Engineer: The target is the Filamentation induced by cAMP protein Fic-like C-terminal domain-containing protein, from bacteria.

Target sequence: MLQALCVALGEAIRNEPLTDPVTDPVTDQVARLLLALRGGASLKISELMGQLGLAHKATFRGNYLKPALAAGLVEMTDPESPNSPAQRYRLTQSGKRACVQVG

Starting nanobody sequence: DVQLVESGGGLVQAGGSLRLSCAASGFTFSDEAMYWGRQAPGKGREWVSFISASGGHTAYASSVKGRFTISRDNAKNTLYLQMNNLKPEDTALYYCAKLLFDDDSITMSWGQGTQVTVSS

This is the structural model for those sequences.
């Protein structure tokens, strides 16, 4: 069975051949978010913040979630209700590829 | 203030096509992912499509996949939805939207919508 692995983004980005990637370079914060969602995980904000060691929702939303959503690397499971307490987040196909390229 | 103004709706027969436009202002359009949603009479609002800020990643609800195409022109601050092979069940008020990130919440900012009516 093949596993999707994520490694340090810096190494994978520098070693990637000249392909025309769809994604922009990701920050360390976005990279950590992608790693938390690897393996097909679907997680709530509270679970993601716990895994990332974040105390403040504004930091998570501004530095992690917003850029990942804008880049199409992460998606909401229920986009009709973005503020739902049941809302979860998961990797898109592009987000899964970013993790594989990293590792 | 965020403003989203949809246009291009109308009455069309089943099997026909329409192209919706959404003019955006009040934010940096090229920095934001954009969404299309719709609301049929007597139903809740449903997500239709997504496009990333650069336009490089798109996604679709299963009910429209293969028939609808989302696109954007960041130089014109405009979002598009090409709707082909329209069916009566596509009849709805169509909205474009973006996420708003407030200190305490994530919400959608919706336009007023443009009506699409598909007759048999």
């Amino acid at each position: 069975m093949l596993q999707a692995l994520c490694v340090a983004l810096g190494e994978a980005i520098r070693n990637e051949p000249l392909t025309d990637p769809v994604t922009d370079p990701v920050t360390d914060q976005v990279a950590r978010l992608l790693l938390a969602l690897r393996g097909g995980a679907s997680l709530k904000i509270s679970e993601l913040m716990g895994q990332l060691g974040l105390a403040h929702k504004a930091t998570f939303r501004g530095n992690y979630l917003k850029p990942a959503l804008a880049a199409g690397l992460v998606e909401m499971t229920d986009p009709e209700s973005p503020n739902s307490p049941a809302q979860r987040y998961r990797l898109t196909q592009s987000g899964k590829r970013a993790c594989v390229q990293v590792g | 203030d965020v403003q989203l103004v949809e246009s291009g709706g109308g009455l069309v027969q089943a099997g026909g096509s329409l192209r919706l436009s959404c003019a955006a202002s009040g934010f940096t359009f090229s920095d934001e992912a954009m969404y299309w949603g719709r609301q049929a009479p007597g139903k809740g609002r449903e997500w239709v499509s997504f496009i990333s800020a650069s336009g490089g990643h798109t996604a679709y609800a299963s009910s429209v996949k293969g028939r609808f195409t989302i696109s954007r022109d960041n130089a014109k601050n405009t979002l598009y939805l090409q709707m082909n092979n329209l069916k009566p069940e596509d009849t709805a008020l169509y909205y474009c939207a973006k996420l708003l990130f407030d200190d305490d919440s994530i919400t959608m900012s919706w336009g007023q919508g443009t009506q699409v009516t598909v007759s048999s």

Analyst: All structures and effects of sequence changes discussed here are computed predictions, not measurements.

Engineer: What does Y35F do? The binder's Y35, in CDR1, rests against target M76.

Analyst: It causes a large predicted loss, and the nanobody can no longer be placed reliably on the target. Phenylalanine keeps the ring and lacks only the hydroxyl, so that group seems to matter, although the contact with M76 doesn't explain why.

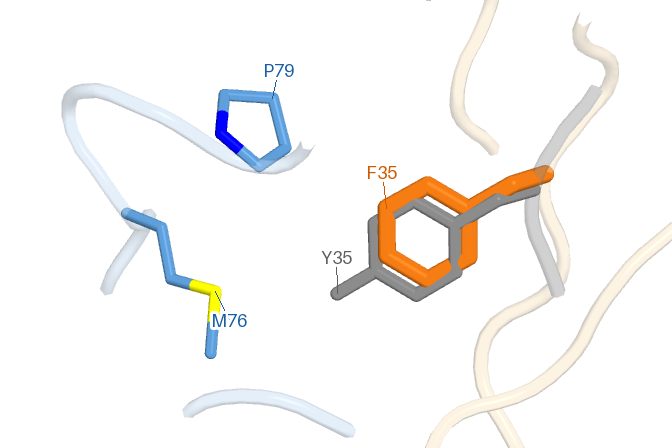
Y35F beside target M76 and P79, with the old side chain in gray, the new one in orange and target residues in blue. These views use one predicted model apiece and draw its polar contacts as dashes; only those that persist from model to model count as bonds in the text.

Engineer: In CDR3, the backbone of D103 hydrogen-bonds to target R61. How does D103E fare?

Analyst: It is predicted to be harmless but brings no gain, so the starting sequence remains the working design. E103 keeps the bond, probably because a main-chain contact depends little on side-chain length. Elsewhere, binder H57 gains packing against target S94, and binder I106 loses a backbone hydrogen bond to target N83.

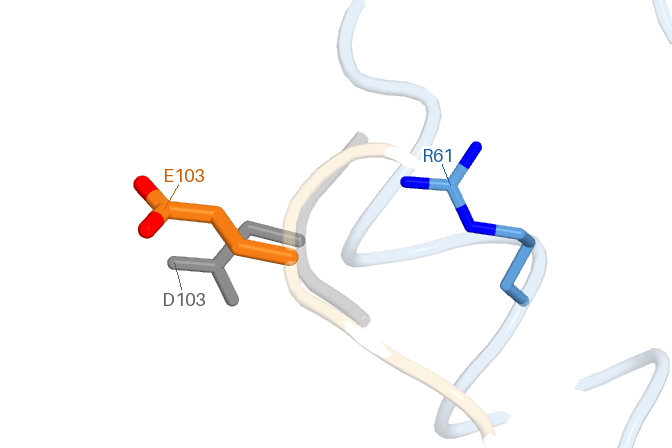
D103E with target R61.

Engineer: Nearby, binder S105 only grazes target R61 and N83. What about S105N?

Analyst: Predicted affinity is essentially unchanged, and the replacement is not kept. The asparagine lies against N83 and hydrogen-bonds to it. That new bond may merely repay the cost of taking polar groups out of water.

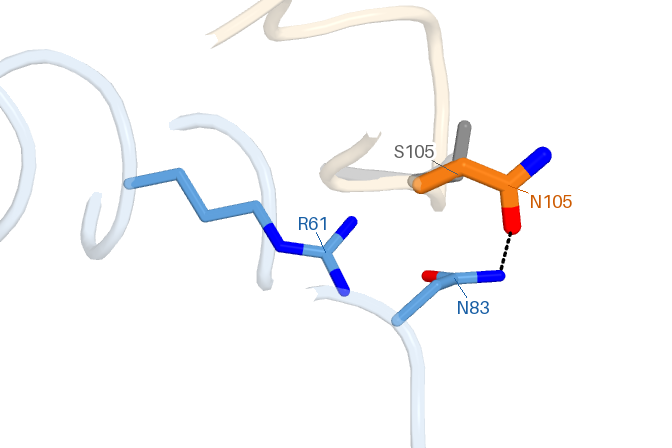
S105N with target R61 and N83.

Engineer: S54, in CDR2, has no consistent contact with the target. What happens with S54W?

Analyst: This mutant is a poorer predicted binder, so serine stays. Its binding arrangement is too uncertain to assign contacts. One possibility is that the bulky indole disturbs how CDR2 approaches the target.

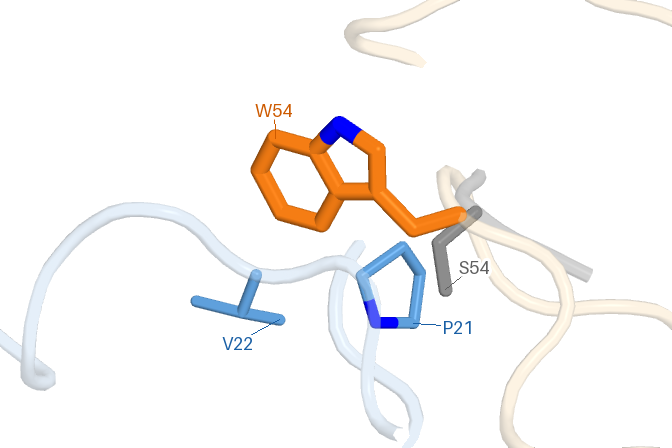
S54W with target P21 and V22.

Engineer: Binder I106 leans on target R61, and its backbone hydrogen-bonds with target N83. How does I106Y compare?

Analyst: Predicted affinity falls sharply, and no dependable complex emerges. A long aromatic side chain may not fit where the compact, branched isoleucine sits, which could also pull the backbone away from N83.

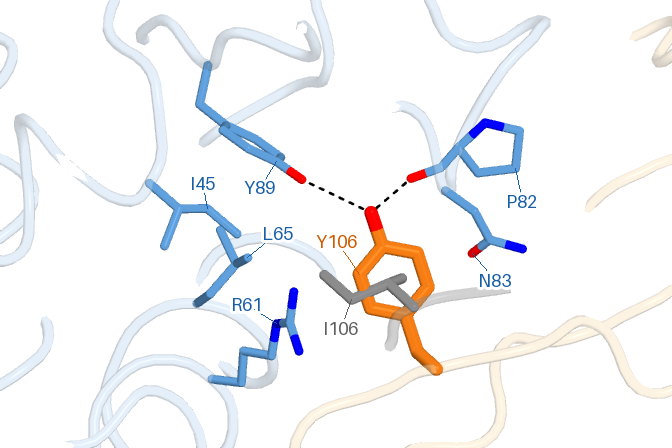
I106Y among target R61, L65, P82, N83 and Y89.

Engineer: Back in CDR1, A33 touches target A70. What comes of A33P?

Analyst: There is neither a predicted gain nor a loss, so alanine is retained. Proline still touches A70, suggesting that it is compact enough for the site. Binder H57 gains packing on target S94, while the binder loses E32's salt bridge to target K66, S52's contact with target A71 and a backbone bond from I106 to target N83. Those contacts may therefore be dispensable.

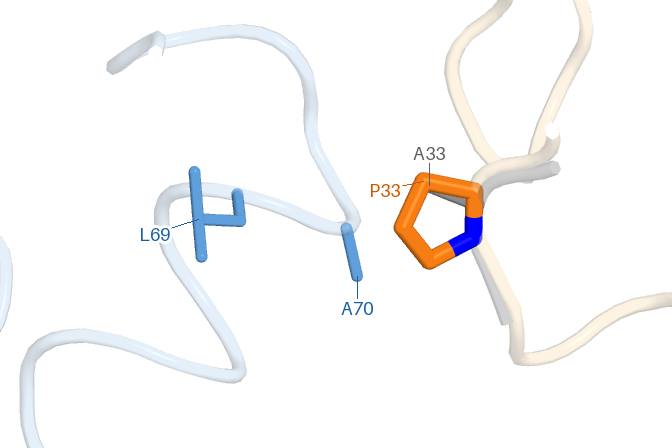
A33P with target L69 and A70.

Engineer: H57, in CDR2, lies against target G72 and T92 and hydrogen-bonds to target S94. What does H57Y do?

Analyst: It is predicted to be helpful, and this mutant becomes the working design. Tyrosine keeps the packing on G72 and T92 without the bond to S94. Its larger ring may cover these loop residues better, particularly as glycine leaves its backbone exposed.

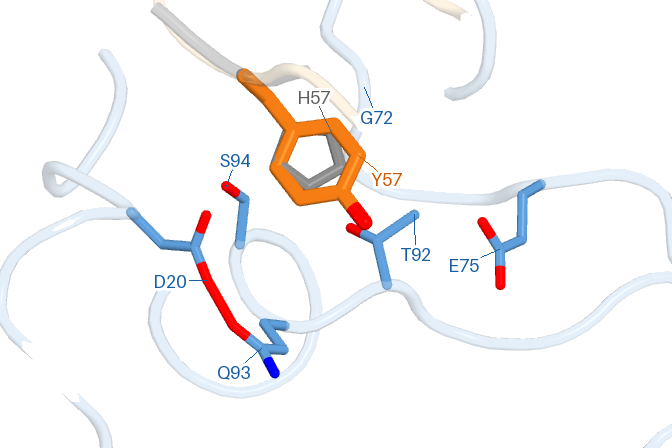
H57Y among target G72, E75, T92 and S94.

Engineer: With Y57 in place, what about A33W, replacing the binder alanine that meets target A70?

Analyst: That is predicted to be very harmful, leaving the nanobody without a well-defined position. Since alanine and proline are both accommodated, the likely problem is too little room for tryptophan against the target helix.

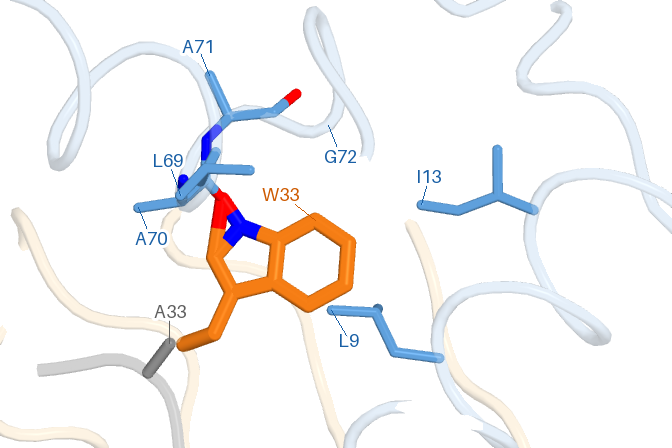
A33W with target L69, A70, A71 and G72.

Engineer: And I106S? The binder's isoleucine still contacts target R61 and pairs backbone to backbone with target N83.

Analyst: The predicted loss is large, with no trustworthy arrangement of the complex. Serine could in principle make the same backbone bond, so the side chain appears to count. Taken with I106Y, this suggests a need for a medium-sized hydrophobic residue.

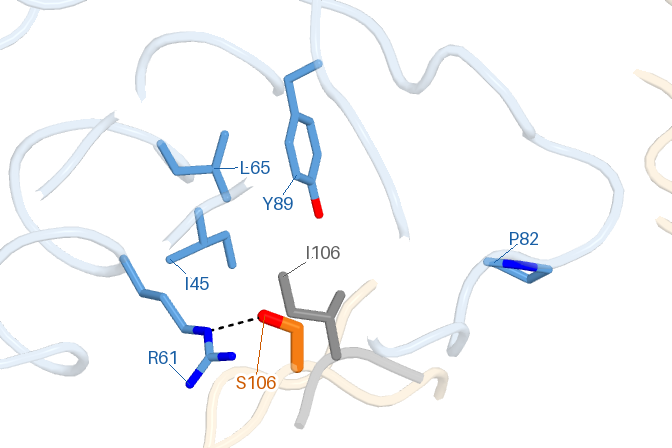
I106S among target R61, L65, P82 and Y89.

Engineer: Binder Y57 covers target G72 and T92. What is the effect of Y57S?

Analyst: The mutant is a far poorer predicted binder, so tyrosine stays. The placement becomes too uncertain to describe. Serine offers a hydroxyl but no ring, which supports the idea that histidine and tyrosine contribute through their broad, flat surfaces.

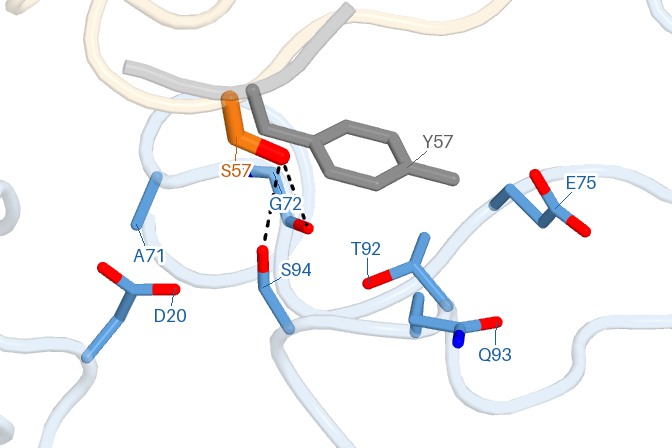
Y57S among target G72, E75, T92 and S94.

Engineer: Also in CDR2, S52 sits against target A71. How does S52V turn out?

Analyst: Predicted affinity falls steeply, and the nanobody finds no convincing fit. Valine is branched and has no hydroxyl, so it might crowd this close approach or remove polar support for the loop. The contacts can't separate those explanations.

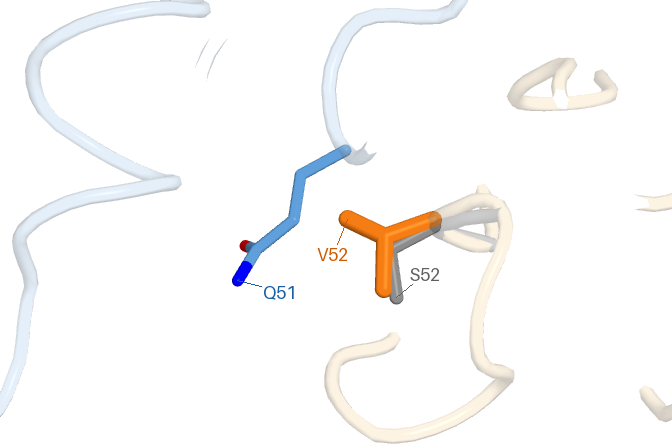
S52V, with the old binder laid onto the new pose and target Q51 drawn.

Engineer: What about Y35K, at the binder tyrosine that rests on target M76?

Analyst: It is predicted to be harmful and is set aside. Lysine gives up the M76 contact and only brushes target P79, while binder I106 picks up packing on M76. As neither lysine nor phenylalanine substitutes well, the site may need both a ring and a polar tip.

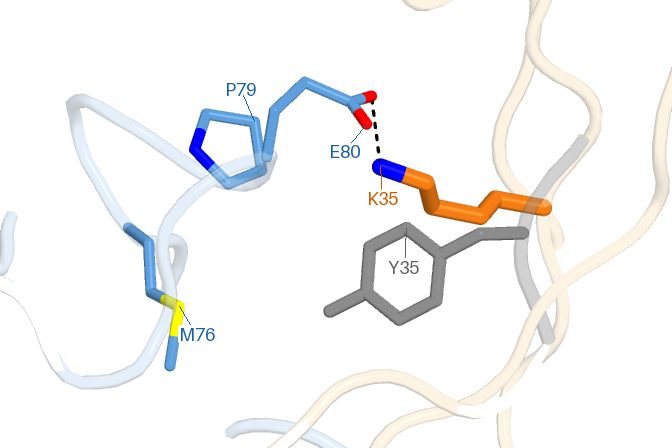
Y35K with target M76, P79 and E80.

Engineer: Binder A53 makes a main-chain hydrogen bond with the backbone of target A70. What does A53S change?

Analyst: Predicted affinity falls, so alanine remains. Serine preserves that bond and even adds a side-chain bond to the A70 backbone, so the contacts don't account for the result. Perhaps partly burying the hydroxyl costs more than its bond returns.

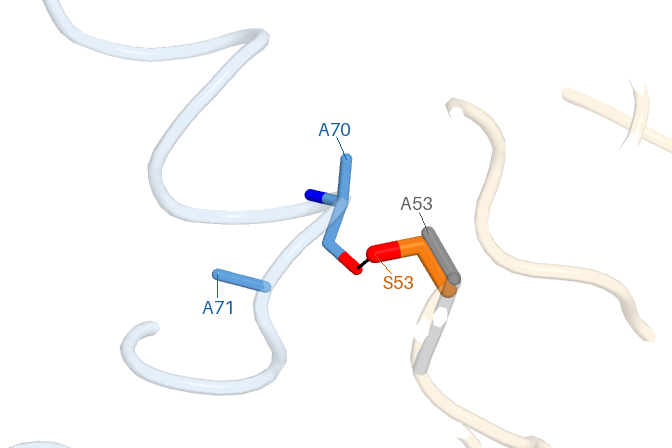
A53S with target A70 and A71.

Engineer: How about S105G, where the binder's serine makes only glancing contact with target R61 and N83?

Analyst: This is a predicted gain, and G105 joins Y57 in the working design. Glycine skims the same residues just as lightly, so no new contact explains it. Its backbone freedom may let CDR3 settle more comfortably than serine or asparagine allows.

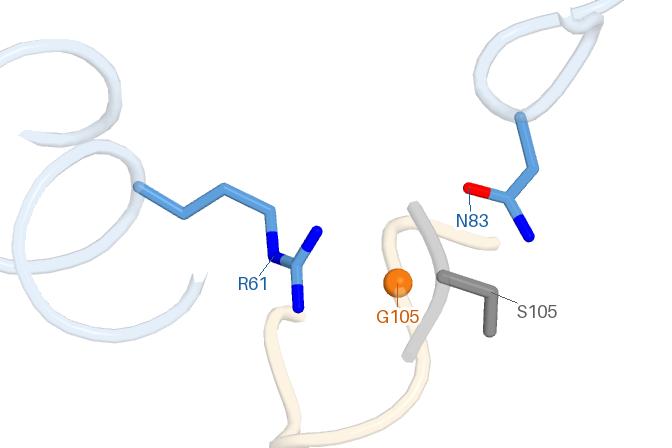
S105G with target R61 and N83.

Engineer: F50, in CDR2, presses against target G72. What happens with F50N?

Analyst: Predicted affinity rises, and N50 is carried forward with Y57 and G105. The asparagine has no persistent target contact, and binder A33 and S52 lose their packing on target A70 and A71, respectively. The contacts offer no explanation, though removing a bulky ring might let neighboring residues sit better.

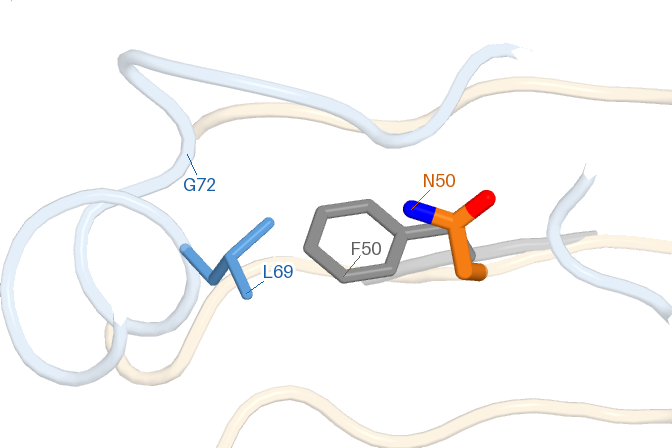
F50N with target L69 and G72.

Engineer: Binder G56 just reaches target D20. What does G56K do?

Analyst: It brings a large predicted loss, so glycine stays. Lysine lies against target P21 and forms no salt bridge with D20. Next door, binder Y57 shifts onto target S94, losing its packing on G72 and T92 and a hydrogen bond it makes to target E75 in the working design. Glycine probably permits the loop shape that positions this tyrosine.

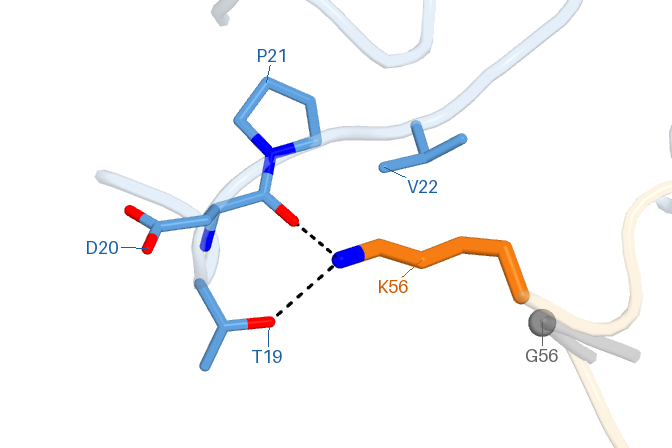
G56K with target T19, D20, P21 and V22.

Engineer: What about A53E, at the binder alanine whose backbone bonds to target A70?

Analyst: It is a much poorer predicted binder, with no reliable placement on the target. Glutamate would bring bulk and negative charge close to backbone carbonyls at the end of a helix. Together with A53S, this points to a preference for a small nonpolar side chain.

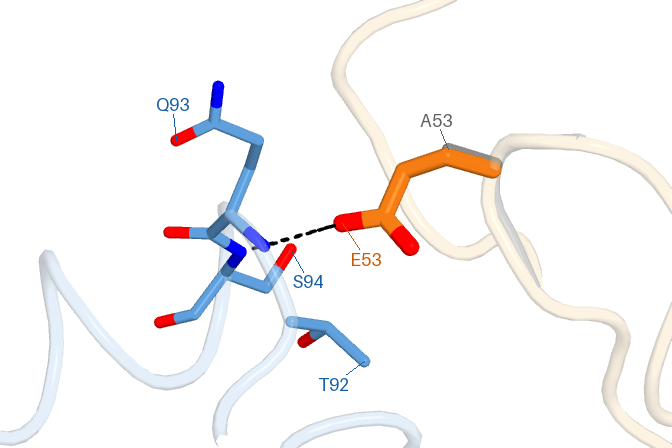
A53E, with the old binder laid onto the new pose and target T92, Q93 and S94 drawn.

Engineer: Binder S52 now only skirts target A70, A71 and G72. How does S52D fare?

Analyst: The replacement is predicted to be harmful and is not adopted. Aspartate packs against A71 and G72, but neither can balance its charge. Both aspartate and valine are larger than serine, so limited space may be their shared problem.

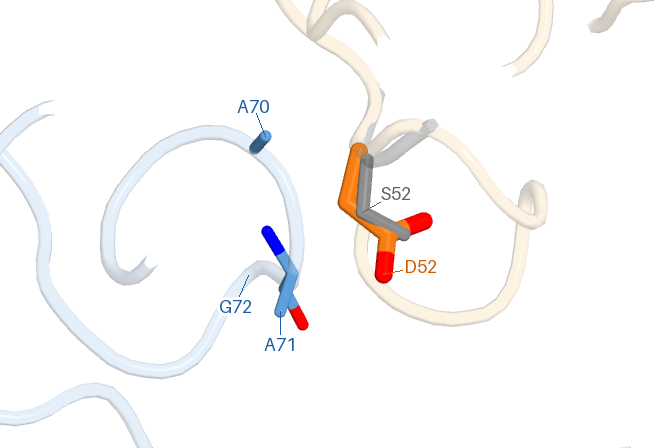
S52D with target A70, A71 and G72.

Engineer: Which design comes out best overall?

Analyst: F50N/H57Y/S105G is a far better predicted binder than the starting nanobody, although confidence in its modelled interface is only moderate.

Final sequence: DVQLVESGGGLVQAGGSLRLSCAASGFTFSDEAMYWGRQAPGKGREWVSNISASGGYTAYASSVKGRFTISRDNAKNTLYLQMNNLKPEDTALYYCAKLLFDDDGITMSWGQGTQVTVSS

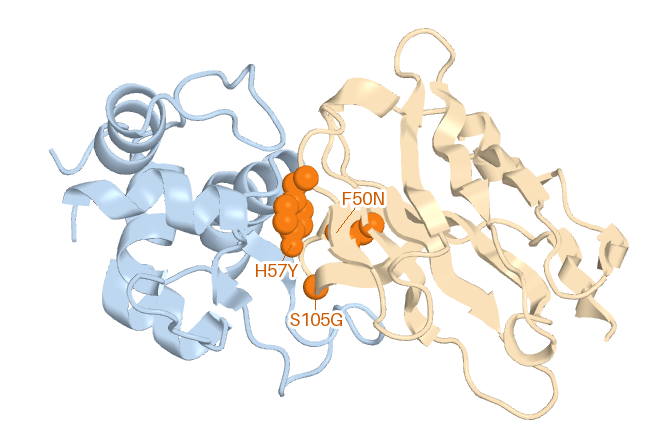
The whole final complex, with the target in pale blue, the binder in pale orange and the side chains that differ from the start as orange spheres.

Engineer: So what does this target want from a binder?

Analyst: The predictions favor aromatic and hydrophobic packing, supported by backbone hydrogen bonds. On the binder, they favor tyrosine at 35 against target M76, and tyrosine at 57 over target G72 and T92, with a bond to E75. Isoleucine suits 106, where it meets target R61 and P82 while its backbone pairs with N83. Alanine suits 53, whose backbone bonds to target A70.

The rest of the modelled interface comes from binder W47 on target P79 and E80, L99 on target M76 and P82, M108 on target P82, and F101 on target K66 and L69. No mutant probes those positions, so their preferences remain open. Binder position 103 reaches target R61 through its backbone and accepts aspartate or glutamate.

Around these contacts, the predictions favor small binder residues: alanine or proline at 33, serine at 52, glycine at 56 and 105, and asparagine over phenylalanine at 50. They disfavor tryptophan at 33 or 54, larger or charged side chains at 52, 53 and 56, giving up either tyrosine, and exchanging I106 for something much bulkier or small and polar. An extra hydrogen bond alone is no assurance of a predicted gain, and what seems to count more is letting the main contact residues sit well.